The target is a BrnT family toxin from Pseudomonadota.

Target sequence: MIEFDPDKARLNRLKHGIDFTDVEPVFFDPRAFTTDRPWPTPRGTELRHITTGTDALGRVVTVVWTRRGTNLRLISARRPREDERKHYEEVG

Starting antibody Fv, numbered sequentially along each chain (H: marks heavy, L: light, and target residues have no prefix): VH: EVQLVESGGGLVKPGGSLKLSCAASGFTDDFSWMSWVRQSPEKRLEWVATIGSDGDYTYYPDSVKGRFTISRDNAKNTLYLQMSSLRSDDTAIYYCTRNEFPRNPKDYWGQGTILTVSS VL: DIVVTQSPKFMSTSAGDRVSITCKARQDIKRVLNWYQQKPGQSPKLLIYRASNRYTGVPDRFTGSGSGTDFTLTISSVQSEDVADYFCQQEYGYTITFGAGTKLELK

Predicted starting complex, target first:
């Protein structure tokens, strides 16, 4: 299941205009692509995933997330960068 | 082992209603999209409904929109298809399917349940 | 709905032959086309996803190719266990449509 911090979801909505409750379809978009990135934290390296796909509202979005047990923890959801959008639209 | 088992098929007259069930077992979580796909006596495959992991997203083709309702109960690990206003061309084998993240294609299928709509 | 047109409807061939089945979409669906095999009395089984990726356990003789509107499933050396119906399936944009199917038989 998807999990997230409600305060971070509110801040993400204010900053990026994207509601975390709209992003589940990104993970089941057959055109979605994911890039993995190690991320330094005070407790060591956390593997973060960056997935670009279409959300519930038909927008192309980029979601940063990490695995927490059987859950997907959302970190941010933003508009794609130009290279991410072009890759999504070109490679499909 | 993972398994999908459909049930609830039978013989129904045109205009009738029927509810199909699909029991899911052996899956580790509820983060999946599930669908119903039917196969006619002529072997034509047709998608009829999809539902998101907690029921918030549903999708239907025009052929069944307004007549069929997909739902799921994650506490019971069960997918449902409520069908109404049935027609003879709804006669088919109805398959339950499942997409898991990160696997995106429909790689789990049940064995199907048969609906016959006939006078 | 995105119509996909599959051909041929019927194919009779000899063991060891190379065969190809085509699927044409009415619009650009990128690579979002899958191929399924269905043997008599069984549910469909996934062979190829995203145009060219073999699913787990699928023999190397099955090859998918194409992008955009034109897609091909090739069986490089047909075996007796390949007697089945074959279906293409698109899932571009959360809608799903299937080709009409191809029945493969051995002579």

All structures and binding outcomes here are computed predictions, and none is measured in an experiment.

The mutant H:Y57F is predicted to bind more tightly than the starting design. This CDR-H2 ring gives up its hydrogen bond to the T21 backbone but still rests against E24, P25 and A56. The hydroxyl may cost more to strip of water than its bond repays. The mutant becomes the reference, the best design so far, on which further replacements are made.

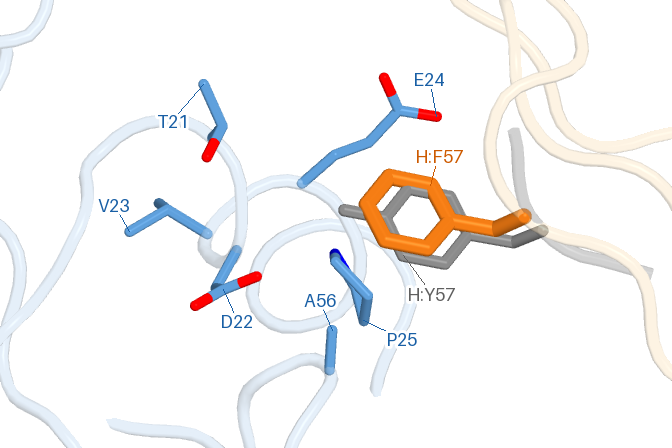
H:Y57F beside T21, E24, P25 and A56, with the old side chain gray, the new one orange and target residues blue. Here and below, any dashes link polar atoms that lie close in one sampled model; the text follows the consensus of the predictions, so the two can differ.

Assessed against the target, H:N99L shows a large loss in predicted affinity. The CDR-H3 asparagine only grazes F28, while the leucine finds no lasting contact and the antibody sits differently on the target. So small a lost contact does not explain the result, and the reference stands.

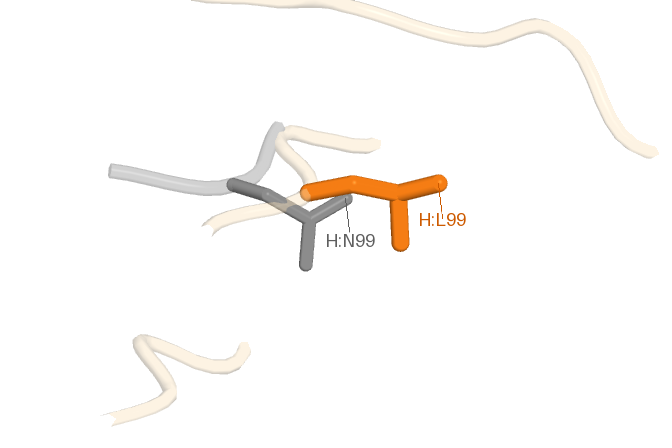
H:N99L, with the earlier binder laid onto the new pose and no target residue near enough to draw.

For H:S53Y/H:E100D/L:Y92V, modelled binding is much weaker than that of the reference. H:Y53 keeps the backbone hydrogen bond to E24 but loses the one made by the serine side chain. L:V92 no longer reaches R31, although L:K30 now does, and position H:100 brushes F28 with either acid. Either lost contact could matter, and none of the replacements is kept.

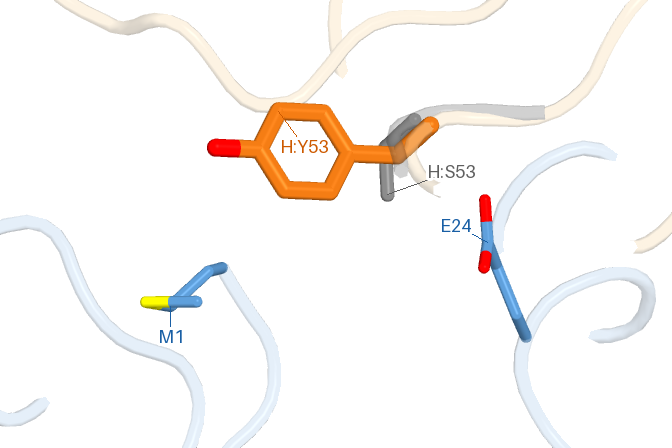
H:S53Y with M1 and E24.

With H:F31S/H:W33M/L:Y94R, predicted affinity goes sharply down, and no reliable pose emerges. In the reference, H:F31 lies against M1, I2, E24, F27, F28 and L72, H:W33 bonds to E24 and covers P25 and F28, and L:Y94 meets P25, D29 and T54. Removing all three rings probably leaves this largely nonpolar surface poorly covered. The mutant is dropped.

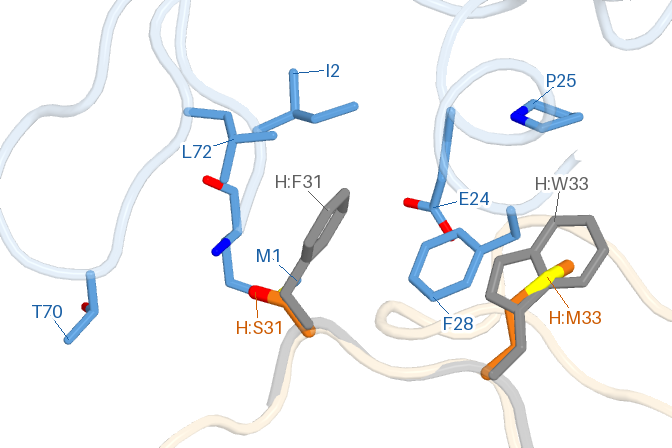
H:F31S/H:W33M laid onto the earlier pose, near M1, I2, E24, P25 and F28.

The single replacement H:F101K is expected to bind far more loosely than the reference and is discarded. The CDR-H3 phenylalanine sits among F27, F28, W65 and L72, whereas the lysine mutant cannot be placed with confidence. This hydrophobic cluster probably favors a ring and offers little to compensate a buried charge.

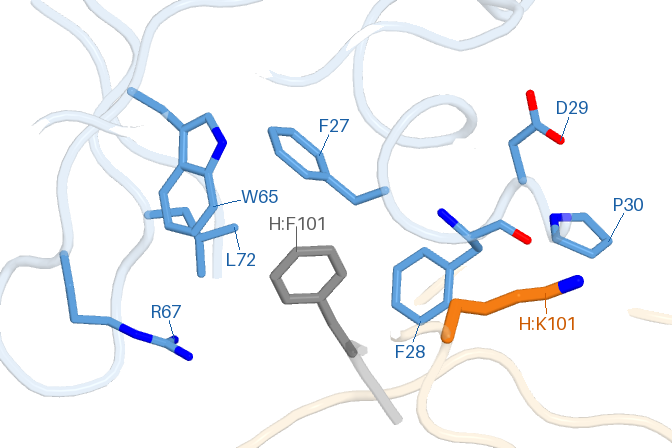
H:F101K laid onto the earlier pose, among F27, F28, W65 and L72.

Mutant H:D30L/H:F31W/L:V32A gives a large computed loss in affinity and is not kept. Its pose is uncertain, so only the old contacts offer clues. Tryptophan may crowd the site of H:F31, and alanine may fall short of P30 and R31, which L:V32 touches. H:D30 has only a marginal contact with M1 to lose.

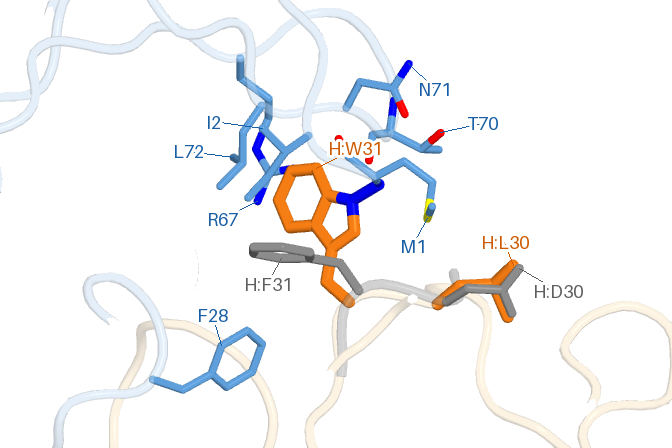
H:F31W/H:D30L with M1, I2, F28 and L72.

The predicted binding of H:D54S/H:P105L/L:Y94F is stronger than that of the reference. H:S54 removes a negative charge near E24, plausibly easing repulsion. L:F94 forfeits hydrogen bonds to the P25 and T54 backbones but lies against both residues and D29. Position H:105 has no steady contact before or after, yet neighboring H:N104 now bonds to the F27 backbone and meets F28. Meanwhile, H:S53 loses its M1 contact and its side-chain bond to E24. The credit cannot be divided, and all three replacements enter the reference.

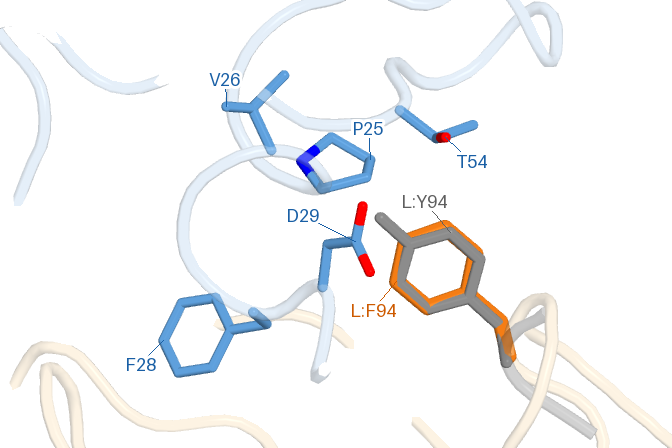
L:Y94F with P25, D29 and T54.

For H:F57Y/L:E91L/L:F94M, computed affinity falls steeply. H:Y57 restores the bond to T21, and L:L91 touches P30 as the glutamate does, but L:M94 loses the ring's contacts with P25, D29 and T54. H:F101 also leaves F28 and L72. New polar contacts, including a salt bridge from H:D29 to R67, apparently cannot offset the lost packing. The reference is unchanged.

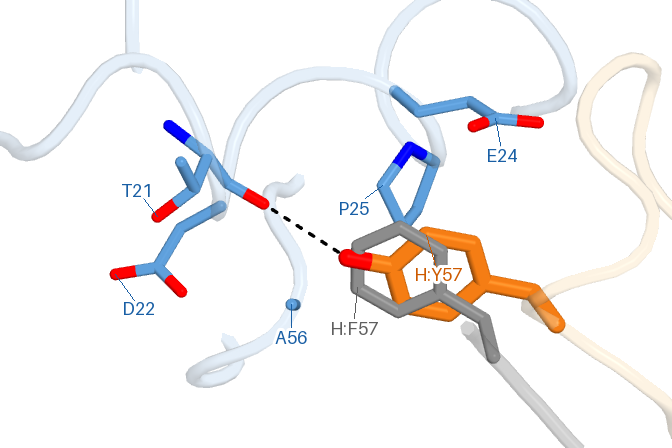
H:F57Y with T21, E24, P25 and A56.

H:G52R/H:S54G/H:F101W is predicted to bind much more loosely and is set aside. No dependable pose is found. Arginine adds considerable bulk where H:G52 skims E24, glycine removes a serine at the margin of M1 and E24, and tryptophan may be too large for the cluster around H:F101. These possible causes cannot be separated.

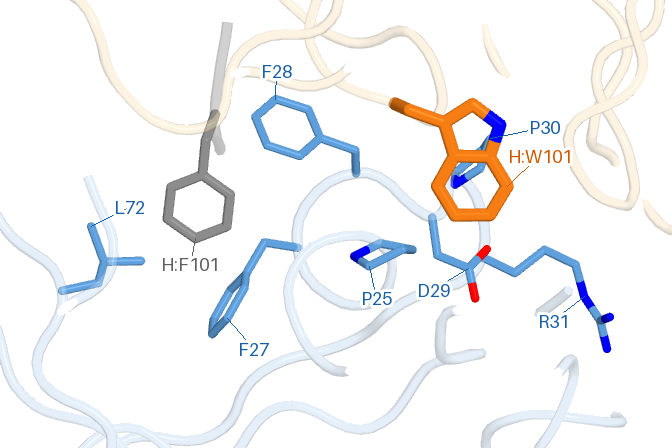
H:F101W laid onto the earlier pose, near F27, F28 and L72.

Modelled against the target, H:W33Y/H:F57Y/H:F101M shows a large loss in affinity. H:Y33 retains F28 but loses P25 and the bond to E24, while H:M101 holds only F27. H:Y57 packs as the phenylalanine does, without recovering the T21 bond. Thinner coverage of the hydrophobic patch is a likely cause, and the reference stays.

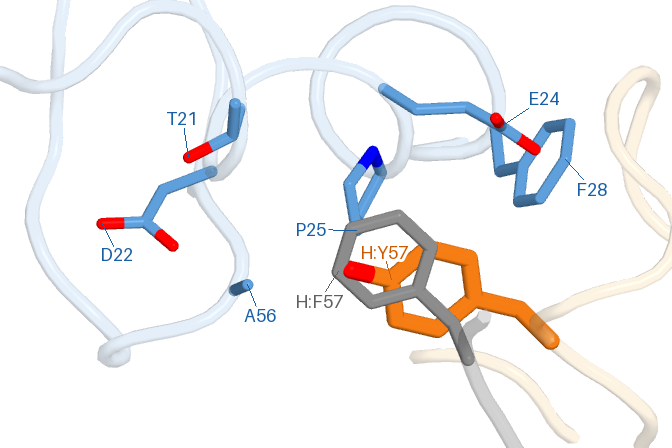
H:F57Y with E24, P25, F28 and A56.

For H:F31R/H:S53L/L:F94V, computed binding is weaker than that of the reference. H:R31 abandons the hydrophobic patch and lies near the similarly charged R67, and L:V94 makes no lasting contact. H:L53 keeps its backbone bond to E24 and now packs against I2, E24 and F28, perhaps partly standing in for the missing H:F31 ring. The replacements are not carried forward.

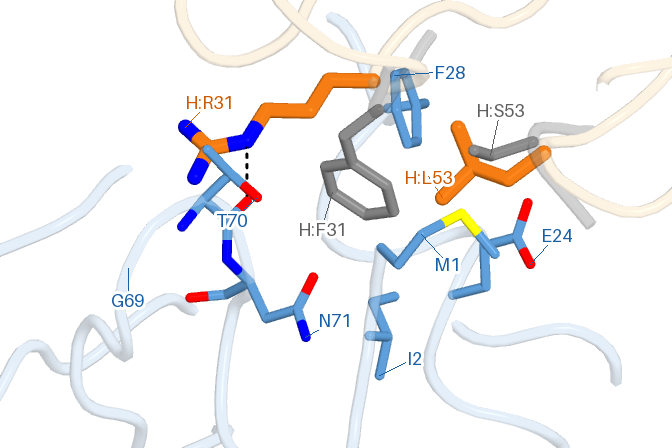
H:F31R/H:S53L with M1, I2, E24 and F28.

With H:F57A/L:K30W/L:R50L, predicted affinity drops a long way. L:W30 turns the lysine's glancing contacts into packing against R31, V91 and G92, with a bond to the V91 backbone. Position L:50 remains at the fringe of P30. H:A57, however, loses E24, P25 and A56, which suggests that this ring matters more than the added contacts at the target's C-terminus. The reference is retained.

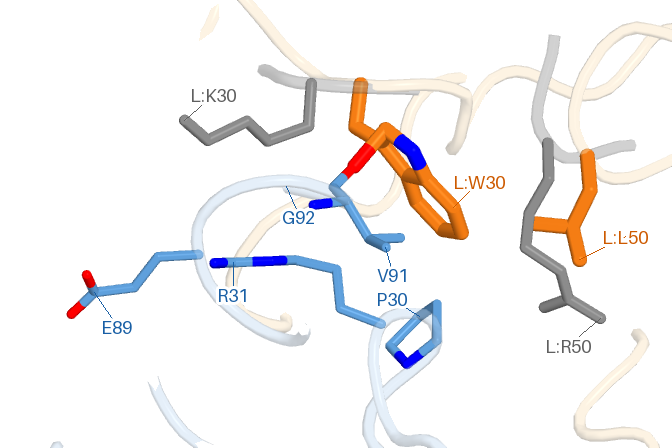
L:K30W/L:R50L with P30, R31, V91 and G92.

The mutant H:F31Y/H:S32L/H:N104F is expected to bind far less tightly and is dropped. Its placement is unreliable. Tyrosine would bring a hydroxyl into the mostly nonpolar site of H:F31, and the other replacements add bulk near F28, possibly at the cost of the bond from H:N104 to F27.

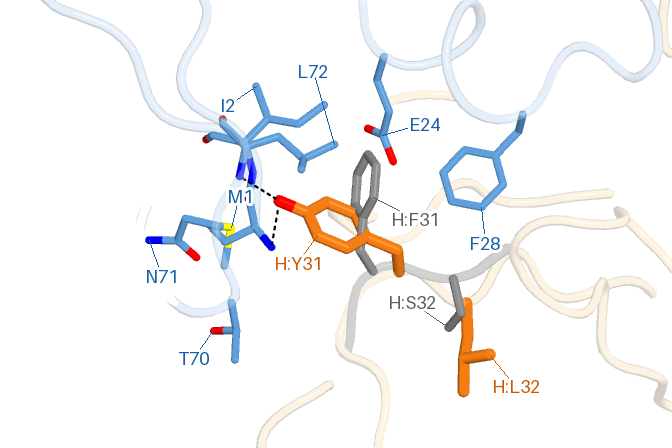
H:F31Y/H:S32L with I2, E24, F28 and L72.

H:F31H/H:S54G/L:E91D brings a large loss in modelled affinity. H:H31 bonds to the M1 and T70 backbones and touches N71 and L72, but leaves I2, E24, F27 and F28. H:G54 stays marginal, and L:D91 still meets P30. Polar bonds seem a poor exchange for the phenylalanine's packing, so far as a triple mutant can show. The reference stands.

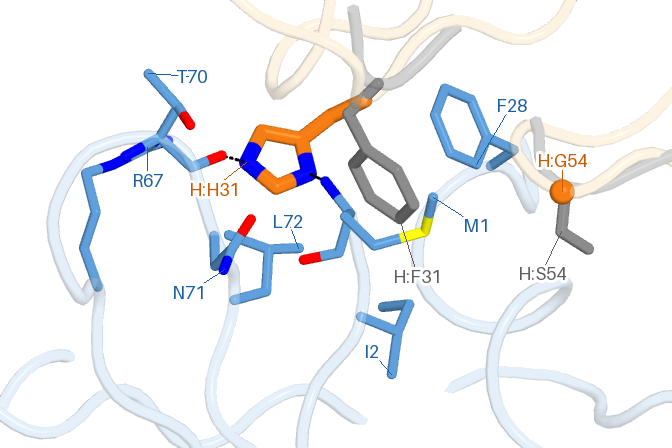
H:F31H/H:S54G with M1, F28, T70, N71 and L72.

The computed binding of H:S32N/H:N99L/L:Y92L is stronger than that of the reference, which it replaces. H:L99 now packs against F28, H:N32 grazes F28 as the serine does, and L:L92 keeps contact with R31 while losing a hydrogen bond to it. H:R103 takes over from H:N104 against F28 and bonds to that residue's backbone, while H:D30 bonds to the M1 backbone. Since H:N99L alone fares badly in an earlier reference, its effect appears to depend on the surrounding replacements.

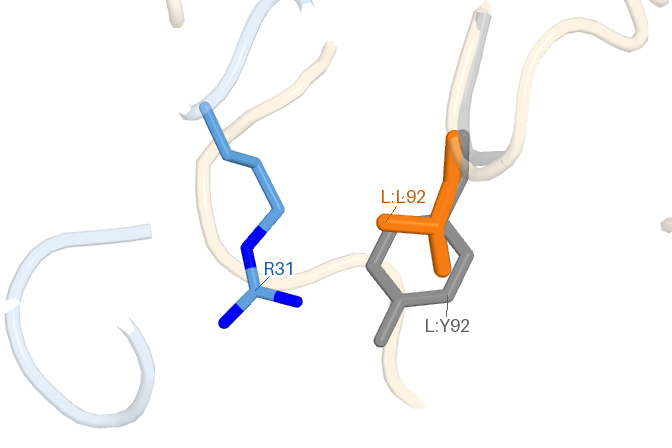
L:Y92L with R31.

With H:N32G, predicted affinity goes down, and the asparagine is retained. Both residues merely brush F28, but H:D30 loses its bond to M1 while H:S53 regains one to E24. Glycine may loosen CDR-H1, although the direct contacts do not settle the cause.

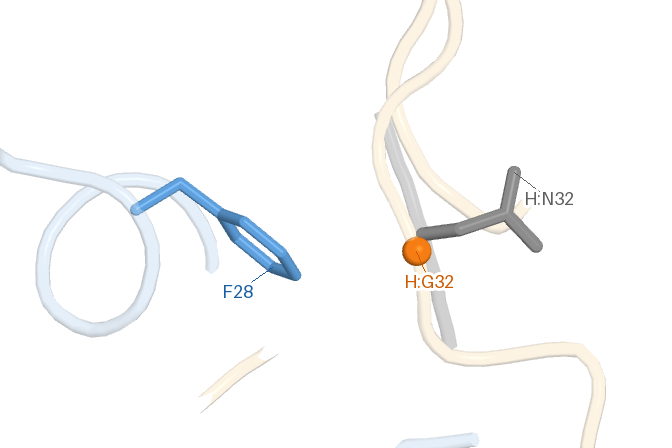
H:N32G with F28.

The best design overall carries H:S32N/H:D54S/H:Y57F/H:N99L/H:P105L/L:Y92L/L:Y94F. It is predicted to bind far better than the start, and its interface is modelled with confidence.

Final sequences: VH: EVQLVESGGGLVKPGGSLKLSCAASGFTDDFNWMSWVRQSPEKRLEWVATIGSSGDFTYYPDSVKGRFTISRDNAKNTLYLQMSSLRSDDTAIYYCTRLEFPRNLKDYWGQGTILTVSS VL: DIVVTQSPKFMSTSAGDRVSITCKARQDIKRVLNWYQQKPGQSPKLLIYRASNRYTGVPDRFTGSGSGTDFTLTISSVQSEDVADYFCQQELGFTITFGAGTKLELK

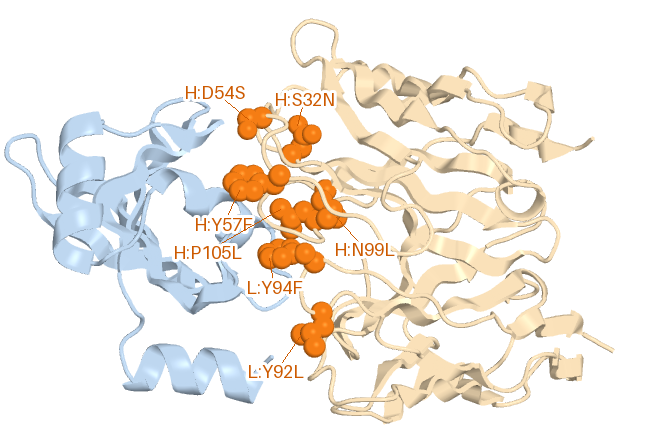
The final complex, with the target pale blue, the binder pale orange and side chains that differ from the start as orange spheres.

The predictions favor a binder that covers E24, P25, F27 and F28 with aromatic rings. H:F31 and H:F101 share the patch formed by F27, F28 and L72, while H:W33 combines packing with a hydrogen bond to E24. At H:57 and L:94, phenylalanine covers P25 without needing a hydroxyl. Around this core, the favored combination has a small neutral residue at H:54 near E24, asparagine rather than glycine at H:32, and leucine at H:99 only together with its companion replacements.

The predictions disfavor charged or smaller side chains in place of the core rings, as well as larger rings at H:31 and H:101, although most of that evidence comes from combined replacements. New peripheral contacts and hydrogen bonds are not expected to make up for lost packing at the center.